Changing an antibody Fv against UPF0102 protein DAI18_08140

The target is UPF0102 protein DAI18_08140: MNDAGRLAEDRALVLLRAAGLKPVARNWRGGGGELDLVMTEGDTLVFVEVRARKSLSFGGAAASLSRSKRERLRRAAEAFLLTWPGPVPACRFDAVCFDGDADPAWLKQIDL

The starting Fv, numbered sequentially along its heavy (H:) and light (L:) chains, is: VH: QITLKESGPTLVKPTQTLTLTCTVSGFSLTDSDIHWIRQPPGKALEWLGVINSRGLKFYNAAFMSRLTITKDNSKNQVVLTMNNMDPVDTATYYCAREGDDSDALEYWGQGTLVTVSS VL: DIQMTQSPSSLSASVGDRVTITCKASQDINKYLAWYQQKPGKAPKLLIYDASNRATGVPDRFSGSGYGTDFTFTISSLQPEDIATYFCQQDFTVYTTFGQGTKLEIK

Backbone model:
Amino acid sequence: MNDAGRLAEDRALVLLRAAGLKPVARNWRGGGGELDLVMTEGDTLVFVEVRARKSLSFGGAAASLSRSKRERLRRAAEAFLLTWPGPVPACRFDAVCFDGDADPAWLKQIDL
Amino acid sequence: QITLKESGPTLVKPTQTLTLTCTVSGFSLTDSDIHWIRQPPGKALEWLGVINSRGLKFYNAAFMSRLTITKDNSKNQVVLTMNNMDPVDTATYYCAREGDDSDALEYWGQGTLVTVSS
Amino acid sequence: DIQMTQSPSSLSASVGDRVTITCKASQDINKYLAWYQQKPGKAPKLLIYDASNRATGVPDRFSGSGYGTDFTFTISSLQPEDIATYFCQQDFTVYTTFGQGTKLEIK
């Protein structure tokens, strides 16, 4: 992971912890994909995709997960849940997007 | 005044099940996560697991096959159950709560020594 | 599993000395490291959280620093009441782990 990606993940972590989420795993690999952050919010597992960009562009920040990326995220999350002891908790996918110097966008419950 | 206190048997025979109760006061279990930690005599602290405010549980992989944590919010009690005890499980067992400003463990019970012996 | 390695395992120092203890994580834990003091027969006491923040009521002679994998705990001027074992702990993930401890004695 390059320095810009690492910085974005660190910024996302700080944002999410301030909102009350707690980390479970970071950069988890399985199912042919990678989960940037796995967090908890109460009784829910939250899989967080972190996106970093250097410039603001229309459509580039919030909507840019390709179909193949969404499929890899879904498979990675399924692989993670196979390691889960006991009943599988409620789950969701979120994204945290950094576009240049703009405030980050935290997108809850993204469609995969 | 926030307090935690461990209670239960101090002597357990090998193969028996240990049950310890952490009784809390000064806060609600619906607002806090409760951890169990143990310390064999003269050795390092070993984290066992946590039950969060909403009841979600995380266990140390080394113990998860024989470890259960439950809670009763109305009784202010968190219960540790550990099956198939062995003399190497002899330790002081603590329950602890995270602080208000961090996930670090600010509030600890006094601990209870559990000896596993024939 | 994130391993926490402390150095040294034990240490003797004189009253007034500067004492330094280090803790190394097997992977990046950001700032999420705590330091505890444990006196014989007592539960651990939180001294430092988030690498550098003193817990409430902790004297100024205790300080911490570090980020990522390498962390340092310092007592600027050792006092007799500081005889204890000191532990680091990562709380980066819900699967927290402790260092093996450093036993501090007065010589």
């Amino acid at each position: 992971m390059n320095d810009a990606g690492r910085l974005a993940e660190d910024r996302a972590l700080v944002l999410l912890r301030a909102a009350g989420l707690k980390p479970v795993a970071r950069n988890w690999r399985g199912g042919g994909g990678e989960l940037d952050l796995v967090m908890t919010e109460g009784d829910t597992l939250v899989f967080v995709e972190v996106r970093a960009r250097k410039s603001l562009s229309f459509g580039g920040a919030a909507a840019s997960l390709s179909r193949s990326k969404r499929e890899r995220l879904r498979r990675a999350a399924e692989a993670f849940l196979l390691t889960w002891p006991g009943p599988v908790p409620a789950c969701r996918f979120d994204a945290v997007c950094f576009d240049g110097d703009a405030d980050p966008a935290w997108l809850k419950q993204i469609d995969l | 005044q926030i307090t935690l206190k461990e209670s239960g048997p101090t002597l357990v025979k090998p193969t028996q099940t240990l049950t310890l109760t952490c009784t809390v006061s000064g806060f609600s279990l619906t607002d806090s996560d409760i951890h169990w930690i143990r310390q064999p005599p003269g050795k390092a602290l070993e984290w066992l697991g946590v039950i969060n405010s909403r009841g979600l549980k995380f266990y140390n992989a080394a113990f998860m096959s024989r470890l259960t944590i439950t809670k009763d919010n109305s009784k202010n009690q968190v219960v540790l159950t550990m099956n198939n005890m062995d003399p190497v499980d002899t330790a002081t067992y603590y329950c602890a709560r995270e602080g208000d400003d961090s996930d670090a463990l600010e509030y600890w019970g006094q601990g209870t020594l559990v000896t596993v012996s024939s | 599993d994130i391993q926490m390695t402390q150095s040294p395992s034990s240490l003797s120092a004189s009253v007034g000395d500067r004492v330094t203890i280090t803790c190394k994580a097997s992977q990046d834990i950001n700032k999420y490291l705590a330091w505890y003091q444990q006196k014989p027969g007592k539960a651990p006491k939180l001294l430092i959280y988030d690498a550098s923040n003193r817990a409430t009521g902790v004297p100024d002679r205790f300080s911490g620093s570090g980020y990522g994998t390498d962390f340092t705990f310092t007592i600027s001027s050792l006092q007799p009441e500081d005889i204890a074992t000191y532990f680091c702990q990562q709380d980066f993930t819900v699967y927290t782990t402790f260092g093996q401890g450093t036993k501090l004695e007065i010589k």

Every structure here, and every gain, loss or tie in binding, is computed rather than measured.

What is your verdict on L:F92Y: tighter, looser, or the same binding?

Prediction: Tighter. In CDR-L3, L:Phe92 rests against target Leu13 and hydrogen bonds through its backbone to target Arg17. Tyrosine keeps all this and adds a hydrogen bond to target Arg26, so its hydroxyl probably explains the gain. The change enters the working design, against which each new round is judged.

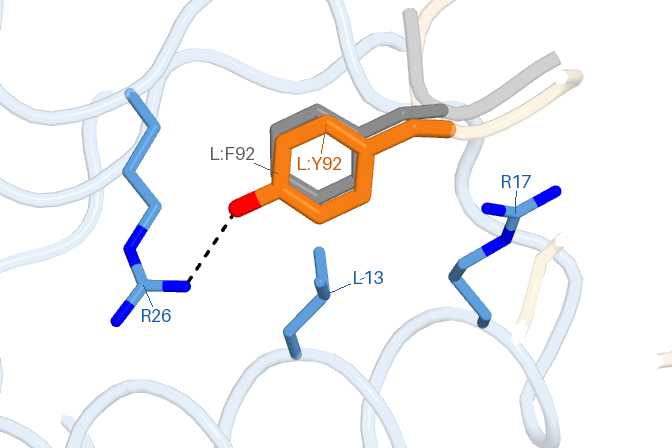
L:F92Y, with the old side chain gray, the new one orange, and target Leu13, Arg17 and Arg26 blue. Only one of the repeated predictions is pictured each time, with dashes for its possible hydrogen bonds; the text goes by what most predictions agree on, which may be fewer bonds.

In the model, does L:T93L tighten or loosen the complex?

Prediction: It tightens the complex. This CDR-L3 position trades threonine's contact with target Val24 for leucine's with target Pro23, whose ring plausibly suits a larger nonpolar neighbor. H:Leu56 also gains contact with target Thr40, Trp84 and Pro89, so the benefit may not be wholly local. The working design takes the leucine.

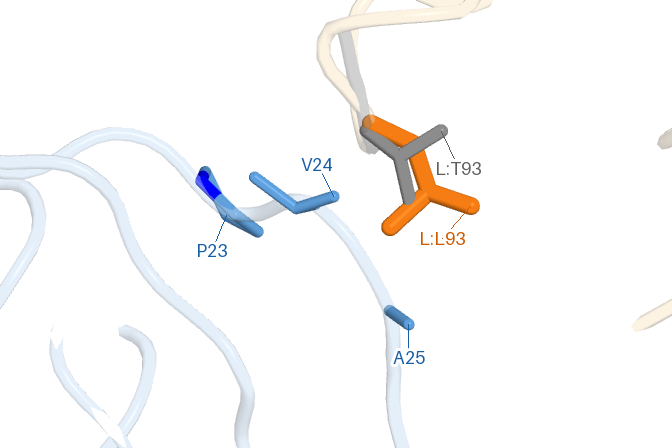
L:T93L beside target Pro23, Val24 and Ala25.

Does H:E98Y affect how the antibody binds?

Prediction: It seems to: binding weakens. H:Glu98 in CDR-H3 forms a salt bridge with target Lys22, whereas tyrosine finds no lasting partner. The bridge from H:Asp33 to that lysine also goes, as does some H:Leu56 packing. A new bridge between L:Asp91 and target Arg17 apparently cannot make up the loss, and we keep glutamate.

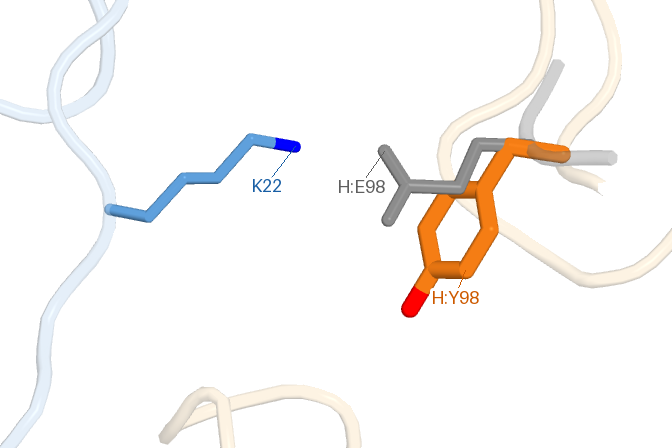
H:E98Y beside target Lys22.

In which direction does L:N30L shift affinity?

Prediction: Upward; affinity likely rises. L:Asn30 in CDR-L1 only grazes target Val14. Leucine settles against target Asp10, and L:Tyr32 now reaches that valine, suggesting a snugger fit of the loop along the target's helix. This change is carried forward.

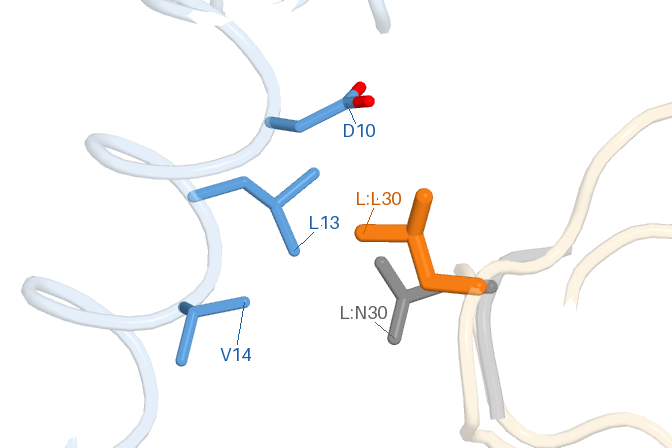
L:N30L with target Asp10, Leu13 and Val14.

How would you call H:L56Q: tighter, looser, or the same?

Prediction: Looser. H:Leu56 in CDR-H2 lies against target Thr40 and Asp43, and glutamine holds on to only the aspartate. A polar amide is probably a poorer partner for the threonine's methyl group. Leucine stays.

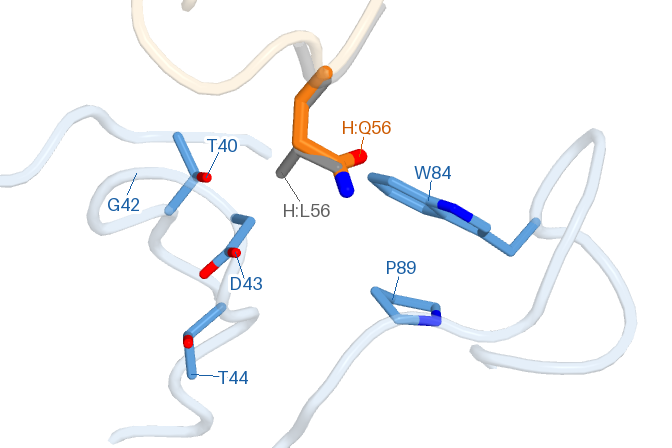
H:L56Q among target Thr40, Asp43, Trp84 and Pro89.

Does L:L30G tighten or loosen the modelled complex?

Prediction: It loosens the complex greatly. With no side chain, glycine gives up the contact with target Asp10, and L:Tyr32 slips off target Val14. Lost packing and a floppier CDR-L1 could both contribute. The working design retains L:Leu30.

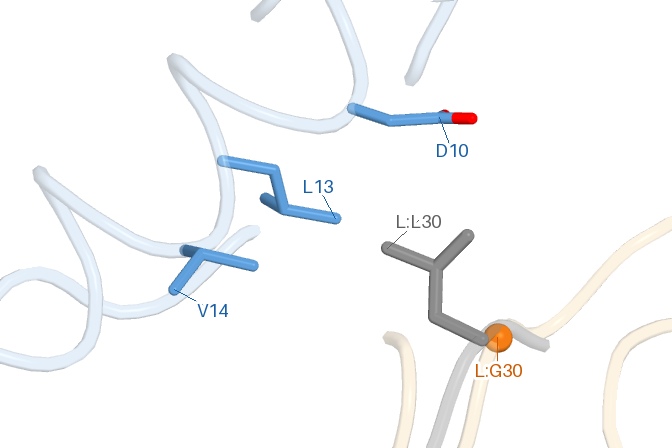
L:L30G with target Asp10, Leu13 and Val14.

Would you expect L:Y32W to affect binding?

Prediction: It doesn't appear to. Tryptophan at this CDR-L1 position covers target Leu13, Val14 and Arg17 just as tyrosine does, so either broad ring seems to fit the helix. A close approach between the like charges of L:Asp28 and target Asp10 disappears without evident benefit. We stay with tyrosine.

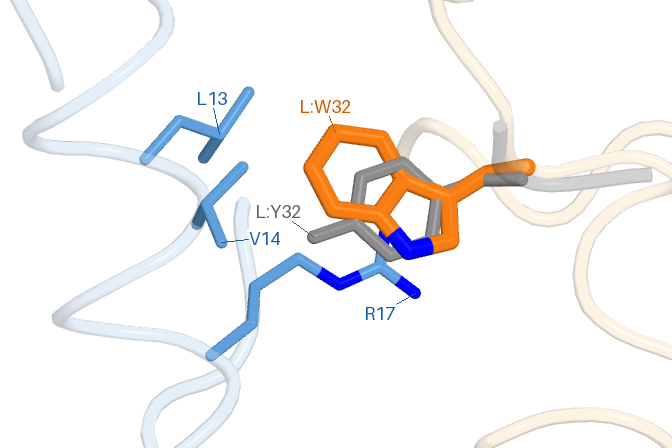
L:Y32W next to target Leu13, Val14 and Arg17.

Which way does H:D103N move affinity?

Prediction: Neither way; affinity is likely about the same. H:Asp103 in CDR-H3 forms salt bridges with target Arg17 and Lys22, while neutral asparagine merely leans on the lysine. Such bridges may earn little more than it costs to strip water from their charges. The change is set aside.

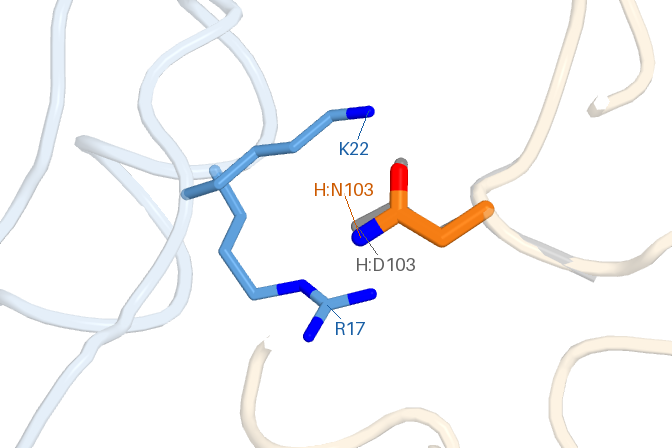
H:D103N beside target Arg17 and Lys22.

And your verdict on H:D103F: tighter, looser, or the same?

Prediction: Much the same. Phenylalanine also forfeits the salt bridges, but lies against target Arg17 and Lys22, whose long hydrocarbon stems may offer compensating contact. A negative charge looks dispensable here, though the working design keeps its aspartate.

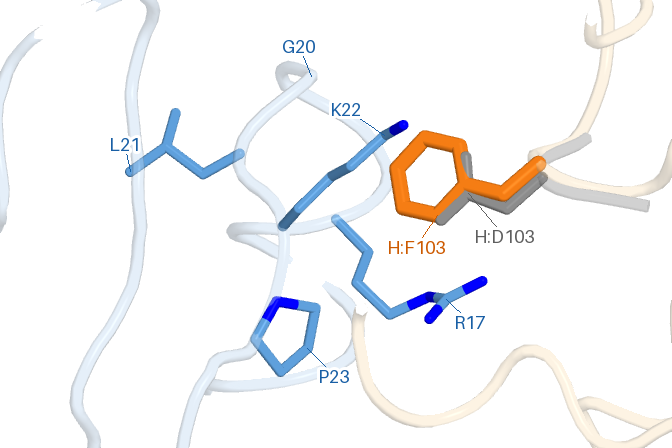
H:D103F among target Arg17, Leu21, Lys22 and Pro23.

In the model, is the complex tighter or looser with H:R54S?

Prediction: Neither; it is essentially unchanged. H:Arg54 in CDR-H2 touches the target loop at Gly42 and Asp43 and pairs with the aspartate's charge. Serine touches the same residues without the salt bridge, which therefore seems to add little. Arginine remains.

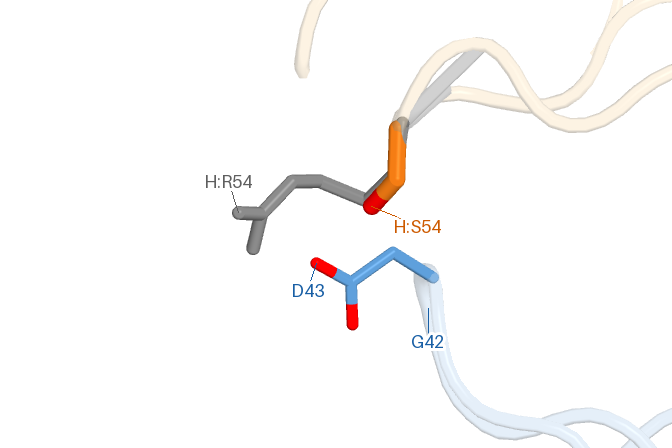
H:R54S beside target Gly42 and Asp43.

Does L:L30E make a difference to binding?

Prediction: It seems to: binding weakens sharply. Where leucine nestles against target Asp10, glutamate brings a negative charge close to another, and repulsion is the likely penalty. Contacts shift elsewhere too, including loss of the bridge from H:Glu98 to target Lys22. We keep leucine.

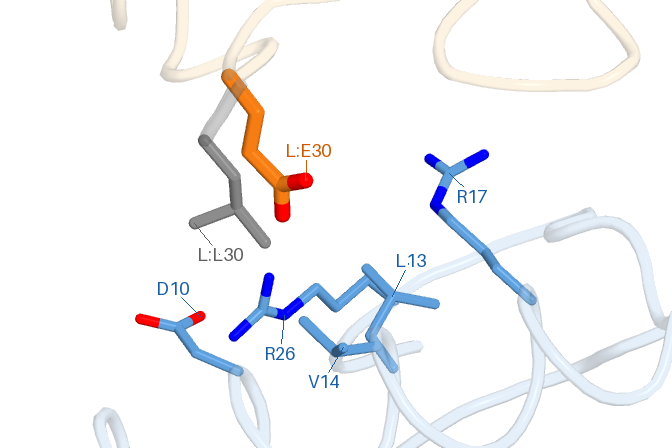
L:L30E with target Asp10, Leu13, Val14, Arg17 and Arg26.

Where does H:N52Q send affinity?

Prediction: In neither direction; affinity likely holds steady. H:Asn52 in CDR-H2 hydrogen bonds to the backbone of target Gly42. The longer glutamine instead touches and hydrogen bonds to target Thr40. The exchange looks even, although H:Arg54 loses its salt bridge and L:Tyr32 leaves target Leu13. Asparagine is retained.

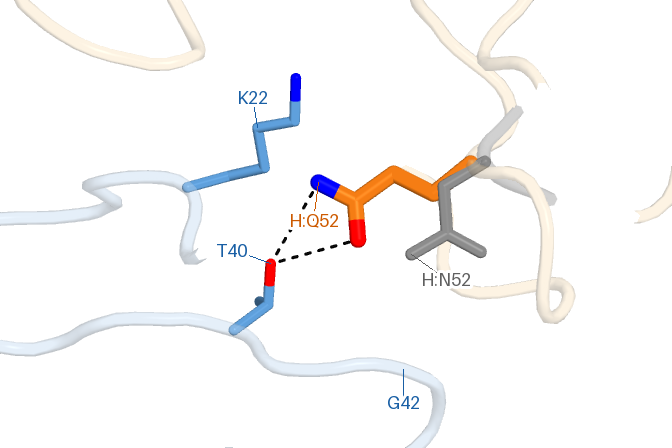
H:N52Q near target Lys22, Thr40 and Gly42.

Tighter, looser, or the same: what do you say to H:L56D?

Prediction: Much looser. Aspartate abandons leucine's place against target Thr40 and Asp43 and touches target Trp84. H:Asn52 loses its bond to target Gly42, H:Arg54 swaps its salt bridge for a bond to the backbone of target Asp43, and H:Met64 leaves target Pro85. A charge here seems to unsettle CDR-H2, and the change is dropped.

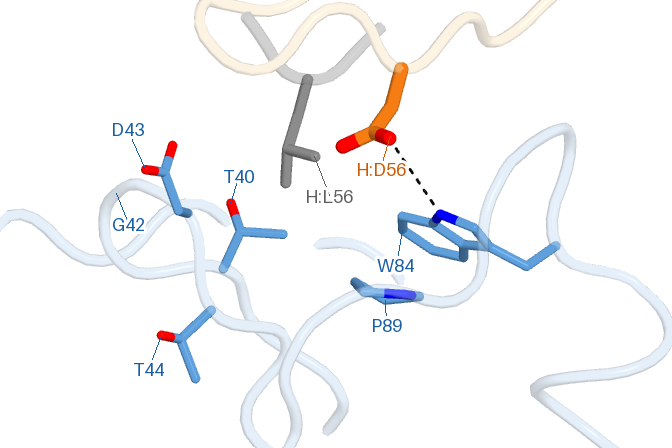
H:L56D among target Thr40, Gly42, Asp43 and Trp84.

Does the computed complex tighten or loosen with L:Y32V?

Prediction: It loosens markedly. Tyrosine spans target Leu13, Val14 and Arg17, but valine reaches only the arginine. L:Asp91 also loses its backbone hydrogen bond to that arginine, and L:Val94 parts from target Val24. Since tryptophan is tolerated, the position seems to need breadth as well as hydrophobicity. Tyrosine stays.

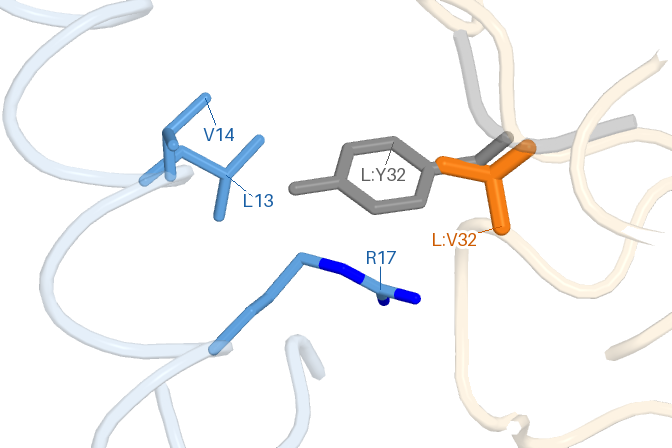
L:Y32V next to target Leu13, Val14 and Arg17.

Can you tell whether H:L56K affects binding?

Prediction: It seems to: binding weakens greatly. Lysine also leaves target Thr40 and Asp43 for Trp84, while L:Tyr32 loses target Val14. Because either charge fares badly and glutamine less so, the likely issue is polarity at a site that suits a nonpolar side chain, more than the sign of the charge. The working design keeps H:Leu56.

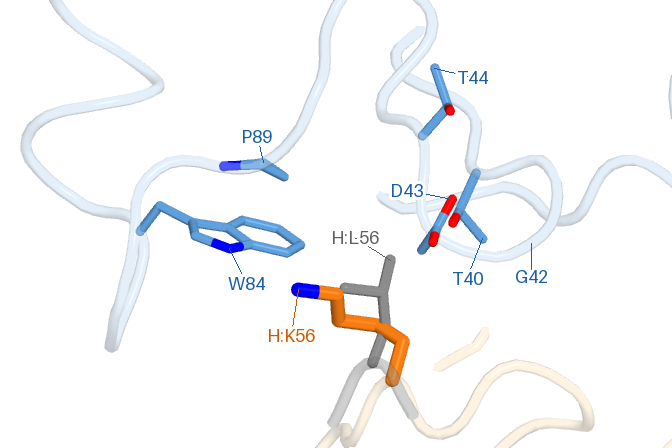
H:L56K among target Thr40, Asp43, Trp84 and Pro89.

In which direction does L:Y95F take affinity?

Prediction: Neither; affinity is likely little changed. L:Tyr95 in CDR-L3 just brushes target Val24, and phenylalanine sits against it more fully. Neither the hydroxyl nor the closer fit appears to count for much, so tyrosine remains.

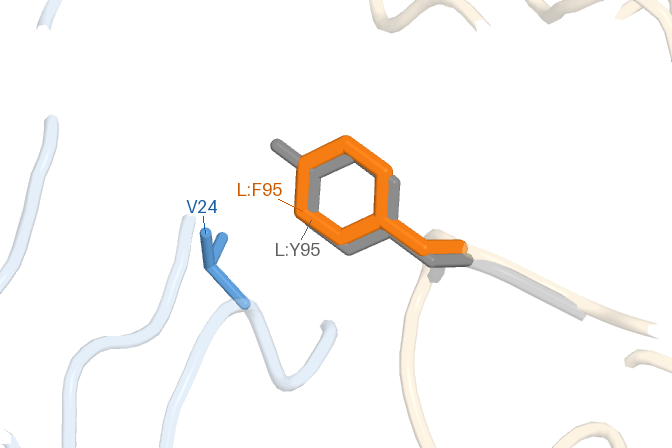
L:Y95F beside target Val24.

What verdict would you give H:R54L: tighter, looser, or the same?

Prediction: About the same. Like serine, leucine stays in touch with target Gly42 and Asp43 while giving up the salt bridge, again suggesting that this position asks little of its side chain. The change is not adopted.

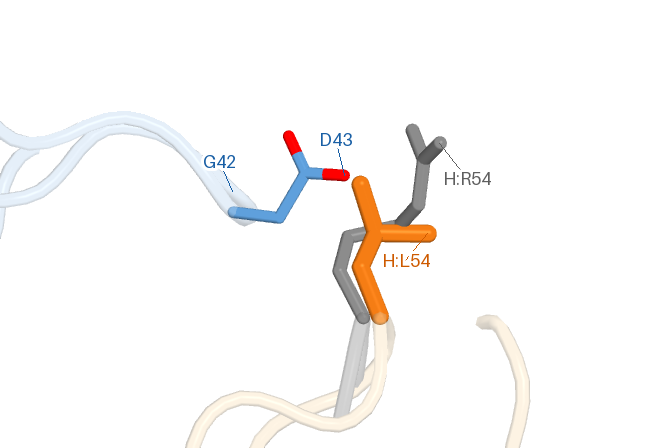
H:R54L beside target Gly42 and Asp43.

The best design overall carries L:N30L + L:F92Y + L:T93L. It is predicted to bind far better than the starting Fv, and its interface is modelled with confidence.

Its sequence is: VH: QITLKESGPTLVKPTQTLTLTCTVSGFSLTDSDIHWIRQPPGKALEWLGVINSRGLKFYNAAFMSRLTITKDNSKNQVVLTMNNMDPVDTATYYCAREGDDSDALEYWGQGTLVTVSS VL: DIQMTQSPSSLSASVGDRVTITCKASQDILKYLAWYQQKPGKAPKLLIYDASNRATGVPDRFSGSGYGTDFTFTISSLQPEDIATYFCQQDYLVYTTFGQGTKLEIK

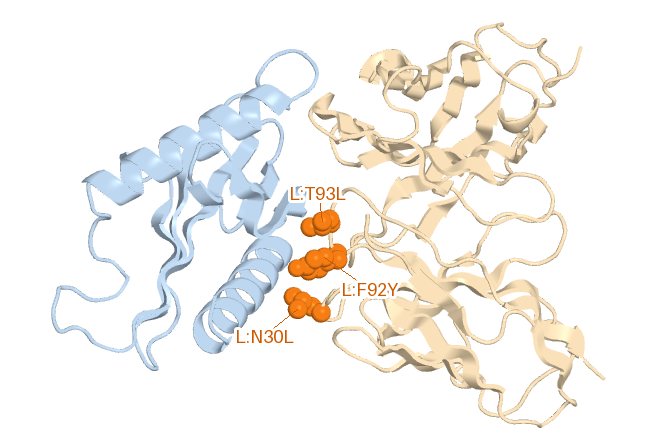
The whole final complex, with the target pale blue, the binder pale orange and the side chains that differ from the start as orange spheres.

So what does this target want from a binder? Along its helix, from Asp10 to Arg17, the predictions favor broad, uncharged packing: leucine at L:30 and a large aromatic ring at L:32. Along its neighboring strand, they favor tyrosine at L:92 to hydrogen bond with target Arg26, leucine at L:93 against target Pro23, and glutamate at H:98 to pair with target Lys22. Beside target Thr40 and Asp43, they favor nonpolar leucine at H:56.

Positions H:52, H:54, H:103 and L:95 tolerate the substitutions tried, so a modelled salt bridge or hydrogen bond does not by itself make a residue important. What the predictions disfavor is glycine or a negative charge at L:30, a small side chain at L:32, tyrosine in place of the acid at H:98, and a polar or, above all, charged residue at H:56.